Student: The target is a response regulator receiver domain-containing protein from Bacteroidota.

Target sequence: MKRILIIEDDLLISSLVQFRLKKDGYETIVVKDGNEGIKAIDEENPDLIITDVMMPFRSGIEIIHHARQHKPDVPIIVLSSLGEEEEVVLEAFNLGVSDFIPKPFNPNELAIRVKRALR

Starting minibinder sequence: SQEEKEILQMVLEFAIFLMEQIINGKISIDKFPKMVLVFFEILFGPDAKKLPDYKKVVKAAKLIIKKYKKQGGSASKEEVKEIWNEVIN

This is the structural model for those sequences.
């Protein structure tokens, strides 16, 4: 069973993601801020990380950087808001994220991208 | 249509999931109807509110909340399904 860490502070978005991925048989862990995200990366051994860029306490860039240093083989999918600065998007790309999914998104499309990233 | 029935089944499954989260204290009951209807709108597209089933889902969500409150903060998966099937079918 693959374990997916979801780092997202918006309750609707985290609920949609968790619901949809549980239907595919994934184990899901949801955390709501960057500090809990970093802790979960270290302690939960996720097979894939889904993170928002804009979160309390730590930015998504800090989370991606931490994951690349401590869990370099774990794919990362970014949930991005419209209007993200080009600099932030470029930095995430340079850190080697697997995919960007703009909000709002269709949960069925997200599930396809998760499956693809876990291949 | 068969496609519409499959979408409605997924909305029911989401409603059941949300009720479990609500009972476990992770989500407020006040968010239940909006979250269910937003999911309906995502799956059916921009004209979802014009569909006859939209009003039925609104009614089902209200009855599920009423059941939850009457029972002191609970509603089982089976009770959610029962209310849903009565309203939708």
């Amino acid at each position: 069973m693959k374990r997916i860490l979801i780092i997202e502070d918006d309750l609707l978005i985290s609920s949609l993601v968790q619901f949809r991925l549980k239907k595919d048989g994934y184990e899901t862990i949801v955390v709501k801020d960057g500090n809990e995200g970093i802790k979960a990366i270290d302690e939960e051994n996720p097979d894939l990380i889904i993170t928002d860029v804009m979160m309390p306490f730590r930015s998504g860039i800090e989370i991606i950087h931490h994951a690349r240093q401590h869990k370099p083989d774990v794919p990362i999918i970014v949930l991005s808001s419209l209007g993200e600065e080009e600099e932030v998007v470029l930095e995430a790309f340079n850190l080697g994220v697997s995919d960007f999914i703009p909000k709002p998104f269709n949960p069925n499309e997200l599930a396809i991208r998760v499956k693809r990233a876990l291949r | 249509s068969q496609e519409e029935k499959e979408i409605l089944q997924m909305v029911l499954e989401f409603a059941i999931f949300l009720m479990e989260q609500i009972i476990n204290g992770k989500i407020s009951i006040d968010k239940f109807p909006k979250m269910v209807l937003v999911f309906f709108e995502i799956l059916f597209g921009p004209d979802a509110k014009k569909l006859p089933d939209y009003k039925k889902v609104v009614k089902a969500a209200k009855l599920i909340i009423k059941k939850y409150k009457k029972q002191g903060g609970s509603a089982s998966k089976e009770e959610v399904k029962e209310i849903w099937n009565e309203v939708i079918n």

All structures and binding effects here are computational predictions, not experimental measurements.

The first round is F17W. The binder's Phe17 rests against the target's Ser15, Gln18 and Phe19. What is the expected binding relative to the starting design, our template?

Tutor: Likely impaired, and by a lot. Trp17 reaches the same residues, but the binder's Met10 loses contact with target Phe19. The larger ring may disturb the neighboring packing.

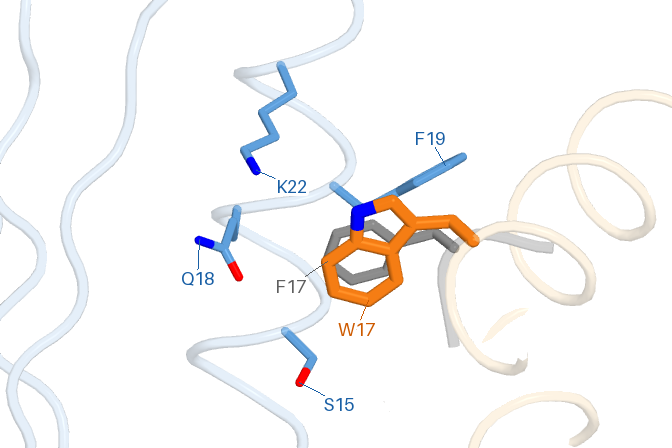
F17W is shown with the old side chain in gray, the new one in orange, and target Ser15, Gln18, Phe19 and Lys22 in blue. Each close-up shows one of several predicted models, with close polar atoms joined by dashes; a bond that most other predictions lack is treated as absent in the text.

Student: Ile27, in a binder loop, leans on target Leu11. Is I27S bad news for binding?

Tutor: No, the prediction is neither good nor bad, so the template stays. Ser27 only grazes Leu11, which suggests that this hydrophobic contact contributes little.

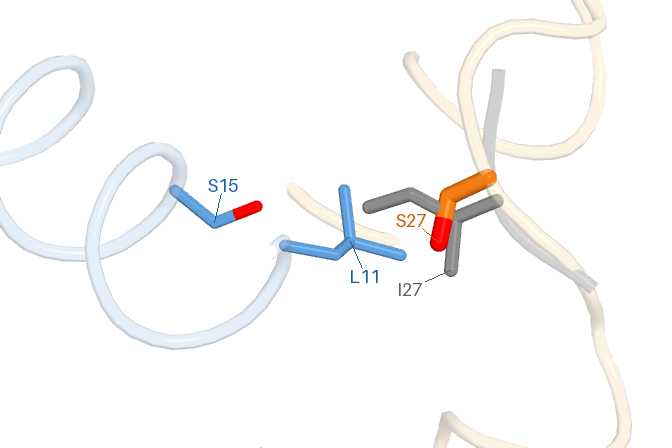
I27S is shown beside target Leu11 and Ser15.

Student: Val38, in the binder's second helix, touches target Leu12. Claim: V38F and the template bind about equally. True or false?

Tutor: True, as predicted, and Val38 stays. Phe38 meets both Leu12 and Leu16 on the target, so there seems to be room for a ring but little reward for it.

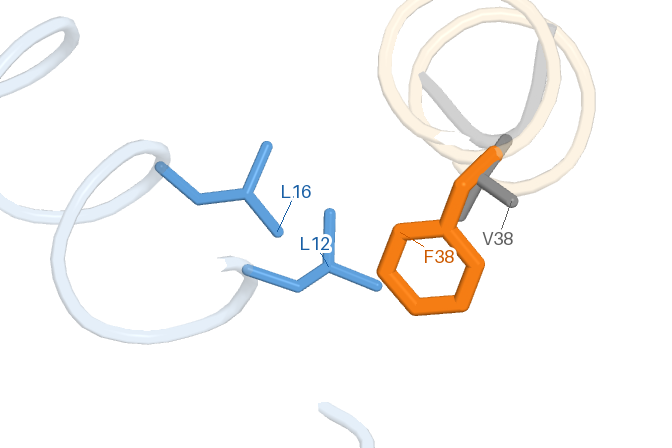
V38F is shown with target Leu12 and Leu16.

Student: Glu13, in the binder's first helix, lies against target Phe19 and forms a salt bridge with target Lys23. What is expected of E13I?

Tutor: Binding is likely much impaired relative to the template. The variant has no reliably modelled pose, so its contacts are unknown. Isoleucine cannot pair with lysine's positive charge, which is a plausible cause.

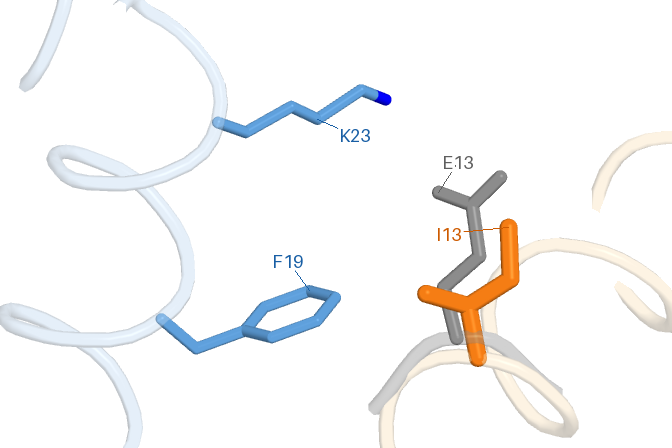
E13I is shown with target Phe19 and Lys23.

Student: F17A replaces the binder's ring that sits against target Ser15, Gln18 and Phe19. Is that bad news?

Tutor: Yes, very bad news for predicted binding, and no dependable placement emerges. Alanine's methyl group probably leaves bare most of the target helix surface that the ring covers.

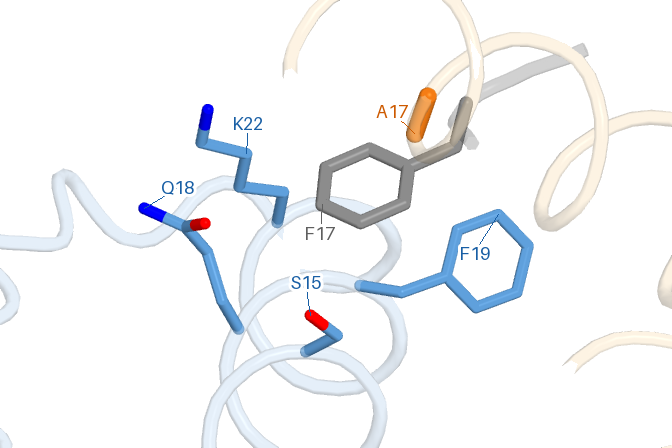
F17A is shown with target Ser15, Gln18, Phe19 and Lys22.

Student: Claim: F17T, at that same binder position, binds about as well as the template. True or false?

Tutor: False; it is predicted to bind far worse. Its contacts are uncertain, but a short, polar, branched side chain seems a poor substitute for a broad aromatic face.

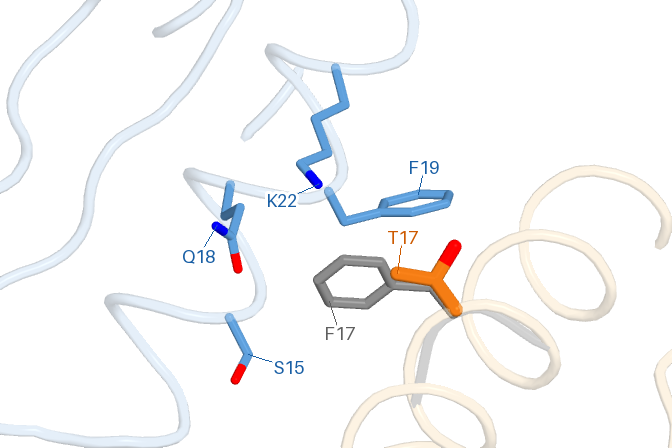
The F17T variant is laid onto the template's pose, beside target Ser15, Gln18, Phe19 and Lys22.

Student: Phe14, in the binder's first helix, nestles against target Leu16 and Phe19. How is F14V expected to compare with the template?

Tutor: Likely severely impaired, with no trustworthy pose to inspect. Valine is still hydrophobic, so the trouble may be its shorter reach, along with its weaker preference for helices.

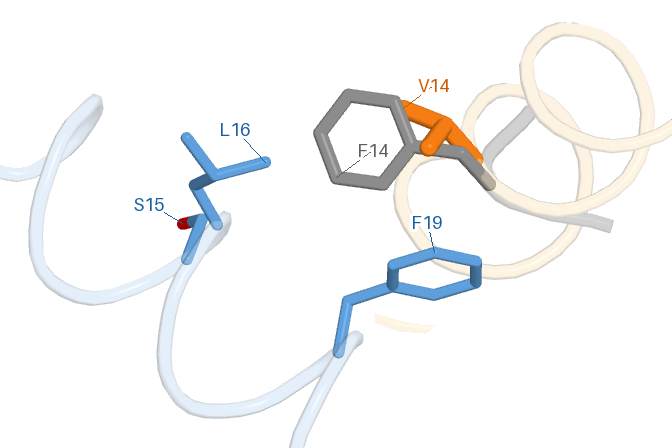
F14V is shown with target Ser15, Leu16 and Phe19.

Student: Met35, in the binder's second helix, lies across target Leu11 and Leu12. Is M35S bad news?

Tutor: Yes, modelled binding is far worse. Ser35 hardly reaches Leu12, and the binder's Ile27 also comes away from Leu11. A small polar group presumably cannot cover these leucines.

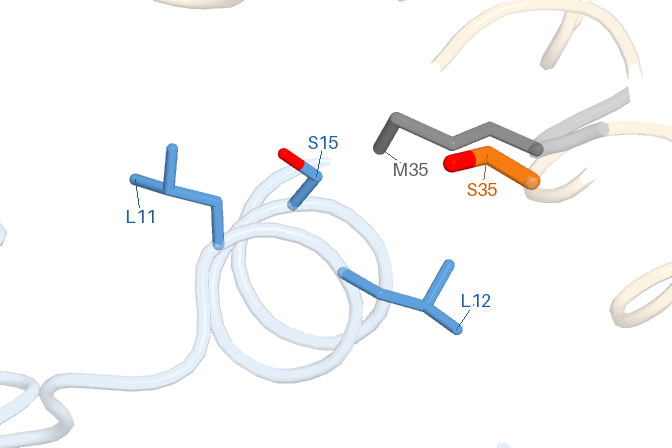
M35S is shown with target Leu11, Leu12 and Ser15.

Student: F17M puts methionine where the binder's ring meets target Ser15, Gln18 and Phe19. True or false: binding stays about equal?

Tutor: False; the computed binding is much worse, and the pose is unresolved. Methionine is sizeable and nonpolar, but its flexible chain may lack the flat shape this site favors.

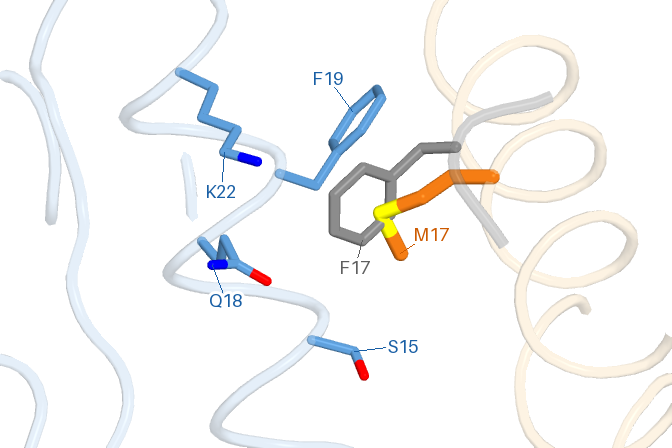
F17M is shown with target Ser15, Gln18, Phe19 and Lys22.

Student: What is the expected outcome of M35R, at the binder methionine touching target Leu11 and Leu12?

Tutor: Likely greatly impaired relative to the template. No convincing complex is available to explain it. Arginine has length, but setting its charge against leucines is probably costly.

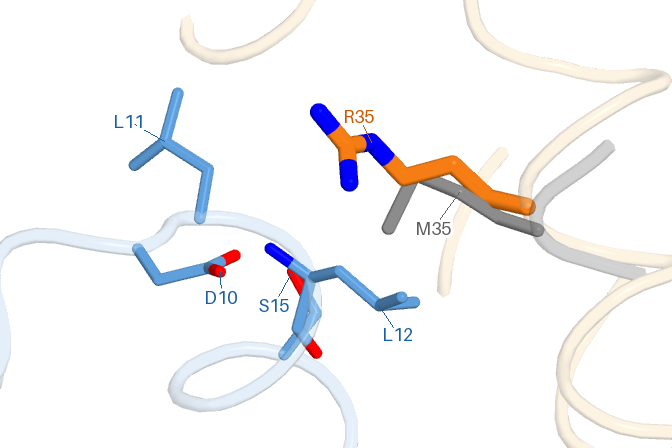
M35R is shown with target Asp10, Leu11, Leu12 and Ser15.

Student: Ser28, in the binder's loop, has no consistent contact with the target. Is S28P bad news?

Tutor: No, it's good news: predicted binding improves, and S28P joins the template. Pro28 only brushes target Leu11, so contacts hardly explain the gain. Proline restricts the backbone and may hold the loop in a useful shape.

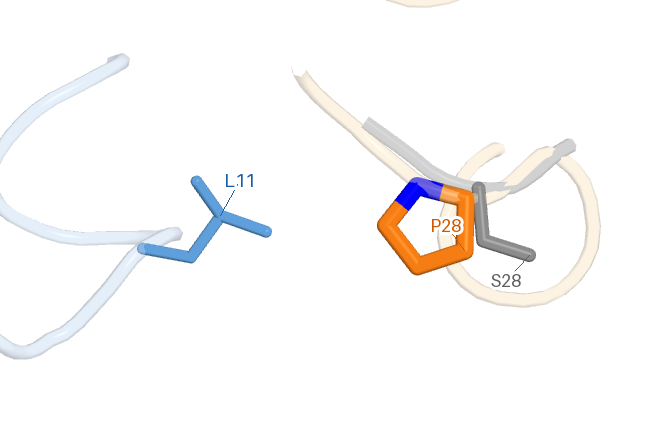
S28P is shown near target Leu11.

Student: In this new template, the binder's Met35 rests on target Leu12. Claim: M35V binds about equally. True or false?

Tutor: False; it is expected to bind far worse. Val35 still touches Leu12. Elsewhere, binder Ile42 gains contact with target Pro107, while binder Lys31 loses target Leu11. Valine's short, branched shape may make the helix sit less favorably.

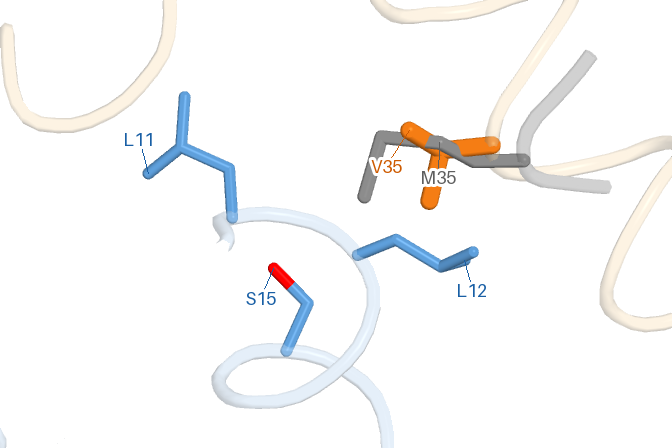
M35V is shown with target Leu11, Leu12 and Ser15.

Student: The binder's Phe17 still meets target Ser15, Gln18 and Phe19. What is expected of F17M now that Pro28 is present?

Tutor: Again, likely much impaired. Met17 keeps Ser15 and Phe19 but no longer lies against Gln18, which forms a hydrogen bond with the binder's Gln21. That bond apparently cannot make up for the missing ring.

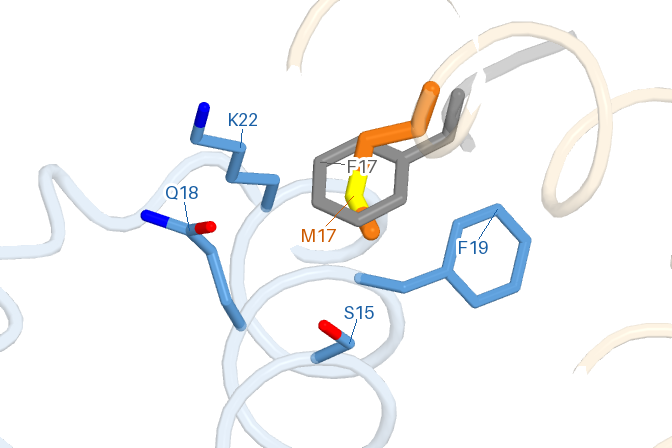
F17M is shown in the Pro28 template with target Ser15, Gln18, Phe19 and Lys22.

Student: Lys26, in the binder's loop, only skims target Leu11. Is K26I bad news?

Tutor: No, neither good nor bad in the prediction, and Lys26 stays. Ile26 makes just marginal contact with target Leu11 and Lys32, so the position is probably too peripheral for this substitution to matter.

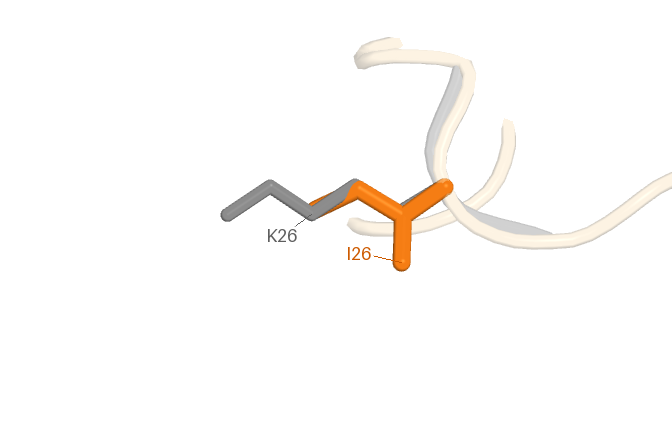
K26I is shown with no target residue close enough to be drawn.

Student: Lys31, in the binder's second helix, lies against target Leu11. Claim: K31V and the template bind about equally. True or false?

Tutor: False; the variant is predicted to bind worse. Val31 scarcely reaches Leu11. Lysine has a long hydrocarbon stem beneath its charge, which probably supplies packing that the shorter valine cannot.

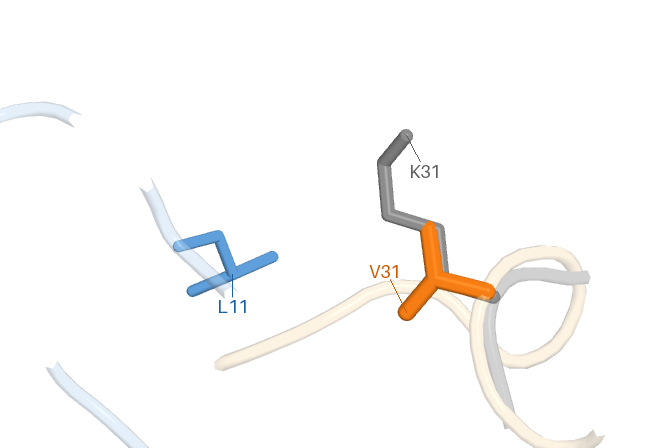
K31V is shown beside target Leu11.

Student: What is the expected outcome of E13P, at the binder glutamate that touches target Phe19 and pairs with target Lys23?

Tutor: Likely heavily impaired. Pro13 still meets Phe19, but the salt bridge is gone, and binder Met10 loses Phe19. Proline may distort the helix, though the similar result with isoleucine points to the lost charge as a shared cause.

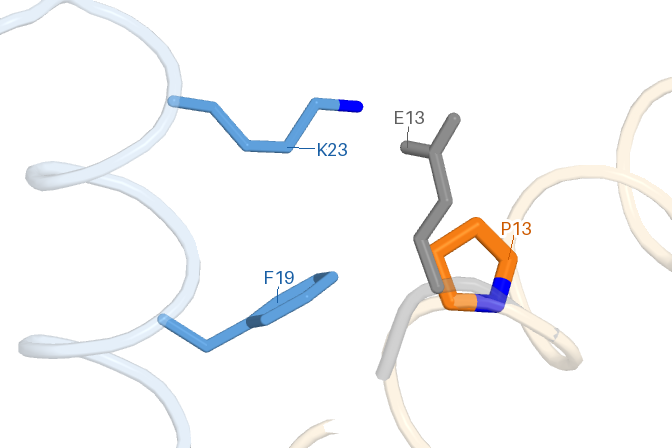
E13P is shown with target Phe19 and Lys23.

Student: M35F replaces the binder methionine resting on target Leu12. Is that bad news?

Tutor: No, good news: modelled binding improves, and M35F is carried forward with S28P. Phe35 covers both Leu11 and Leu12 on the target, although binder Lys31 loses its contact with Leu11. A large, uncharged hydrophobic group seems to suit this leucine pair, which would also explain the results with serine, valine and arginine.

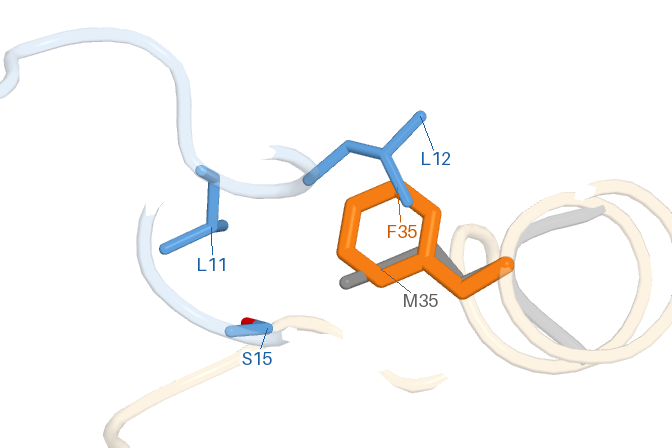
M35F is shown with target Leu11, Leu12 and Ser15.

Student: The binder's loop residue Ile27 touches target Leu11 in this template. True or false: I27V binds about equally?

Tutor: True, according to the prediction, so Ile27 stays. Val27 keeps the Leu11 contact, and binder Gln21 gains a hydrogen bond to target Gln18 without evident benefit. Together with I27S, this suggests a tolerant position.

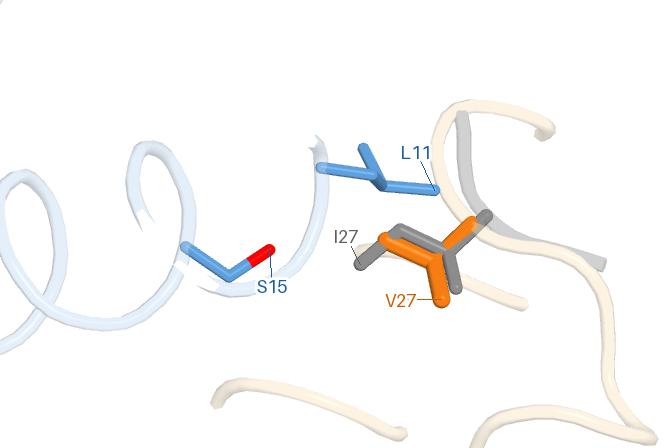
I27V is shown with target Leu11 and Ser15.

Student: Phe39, in the binder's second helix, now contacts target Leu16, Phe19 and Pro107. What is expected of F39L relative to the template?

Tutor: Likely improved, and F39L is kept. Leu39 retains Leu16 and Pro107 but gives up Phe19, while binder Met10 gains contact with target Asn108. The smaller side chain may let its neighbors settle more comfortably against the target.

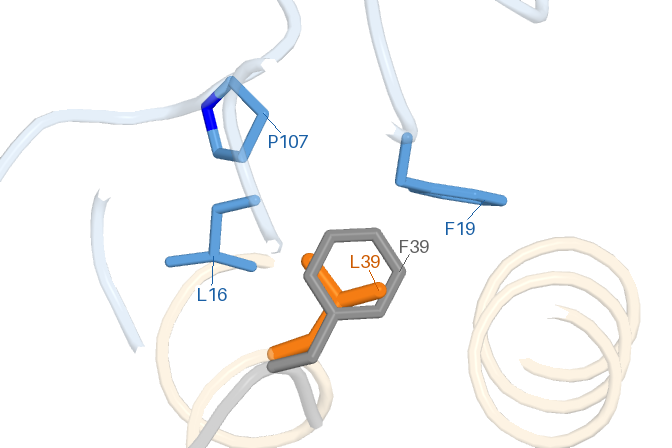
F39L is shown with target Leu16, Phe19 and Pro107.

Student: Which design ranks best overall?

Tutor: The S28P/M35F/F39L variant. It is predicted to bind far better than the start, and its interface is modelled with confidence.

Its sequence is: SQEEKEILQMVLEFAIFLMEQIINGKIPIDKFPKFVLVLFEILFGPDAKKLPDYKKVVKAAKLIIKKYKKQGGSASKEEVKEIWNEVIN

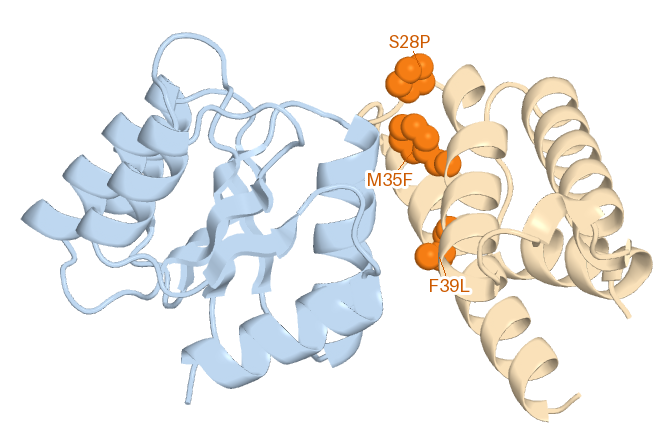
The whole final complex is shown with the target in pale blue, the binder in pale orange, and the S28P/M35F/F39L side chains as orange spheres.

Student: What does this target want from a binder?

Tutor: The predictions favor a closely fitted, mostly hydrophobic surface along the target helix that runs through Leu11, Leu12, Leu16 and Phe19, with a negative charge facing target Lys23.

On the binder's first helix, that means Glu13 for the salt bridge, Phe14 against target Ser15, Leu16 and Phe19, and Phe17 against target Ser15, Gln18 and Phe19. Position 17 looks especially selective, since larger, smaller and more flexible replacements all fare far worse.

On the second helix, they favor a large hydrophobic residue at 35, with phenylalanine the best of those tried, and leucine over phenylalanine at 39, facing target Leu16 and Pro107. In the binder's loop they favor Pro28, perhaps for its stiffness. Binder positions 26, 27 and 38 tolerate the substitutions tried, while Met10 and Ile42 touch the target but remain untested.

The changes to avoid, by these predictions, are removing the binder's charge at 13, shrinking 14, replacing the phenylalanine at 17, and putting a small or positively charged residue at 35. Valine at 31 is also unfavorable, at least alongside Met35. Extra bulk appears to help only where its shape fits the target.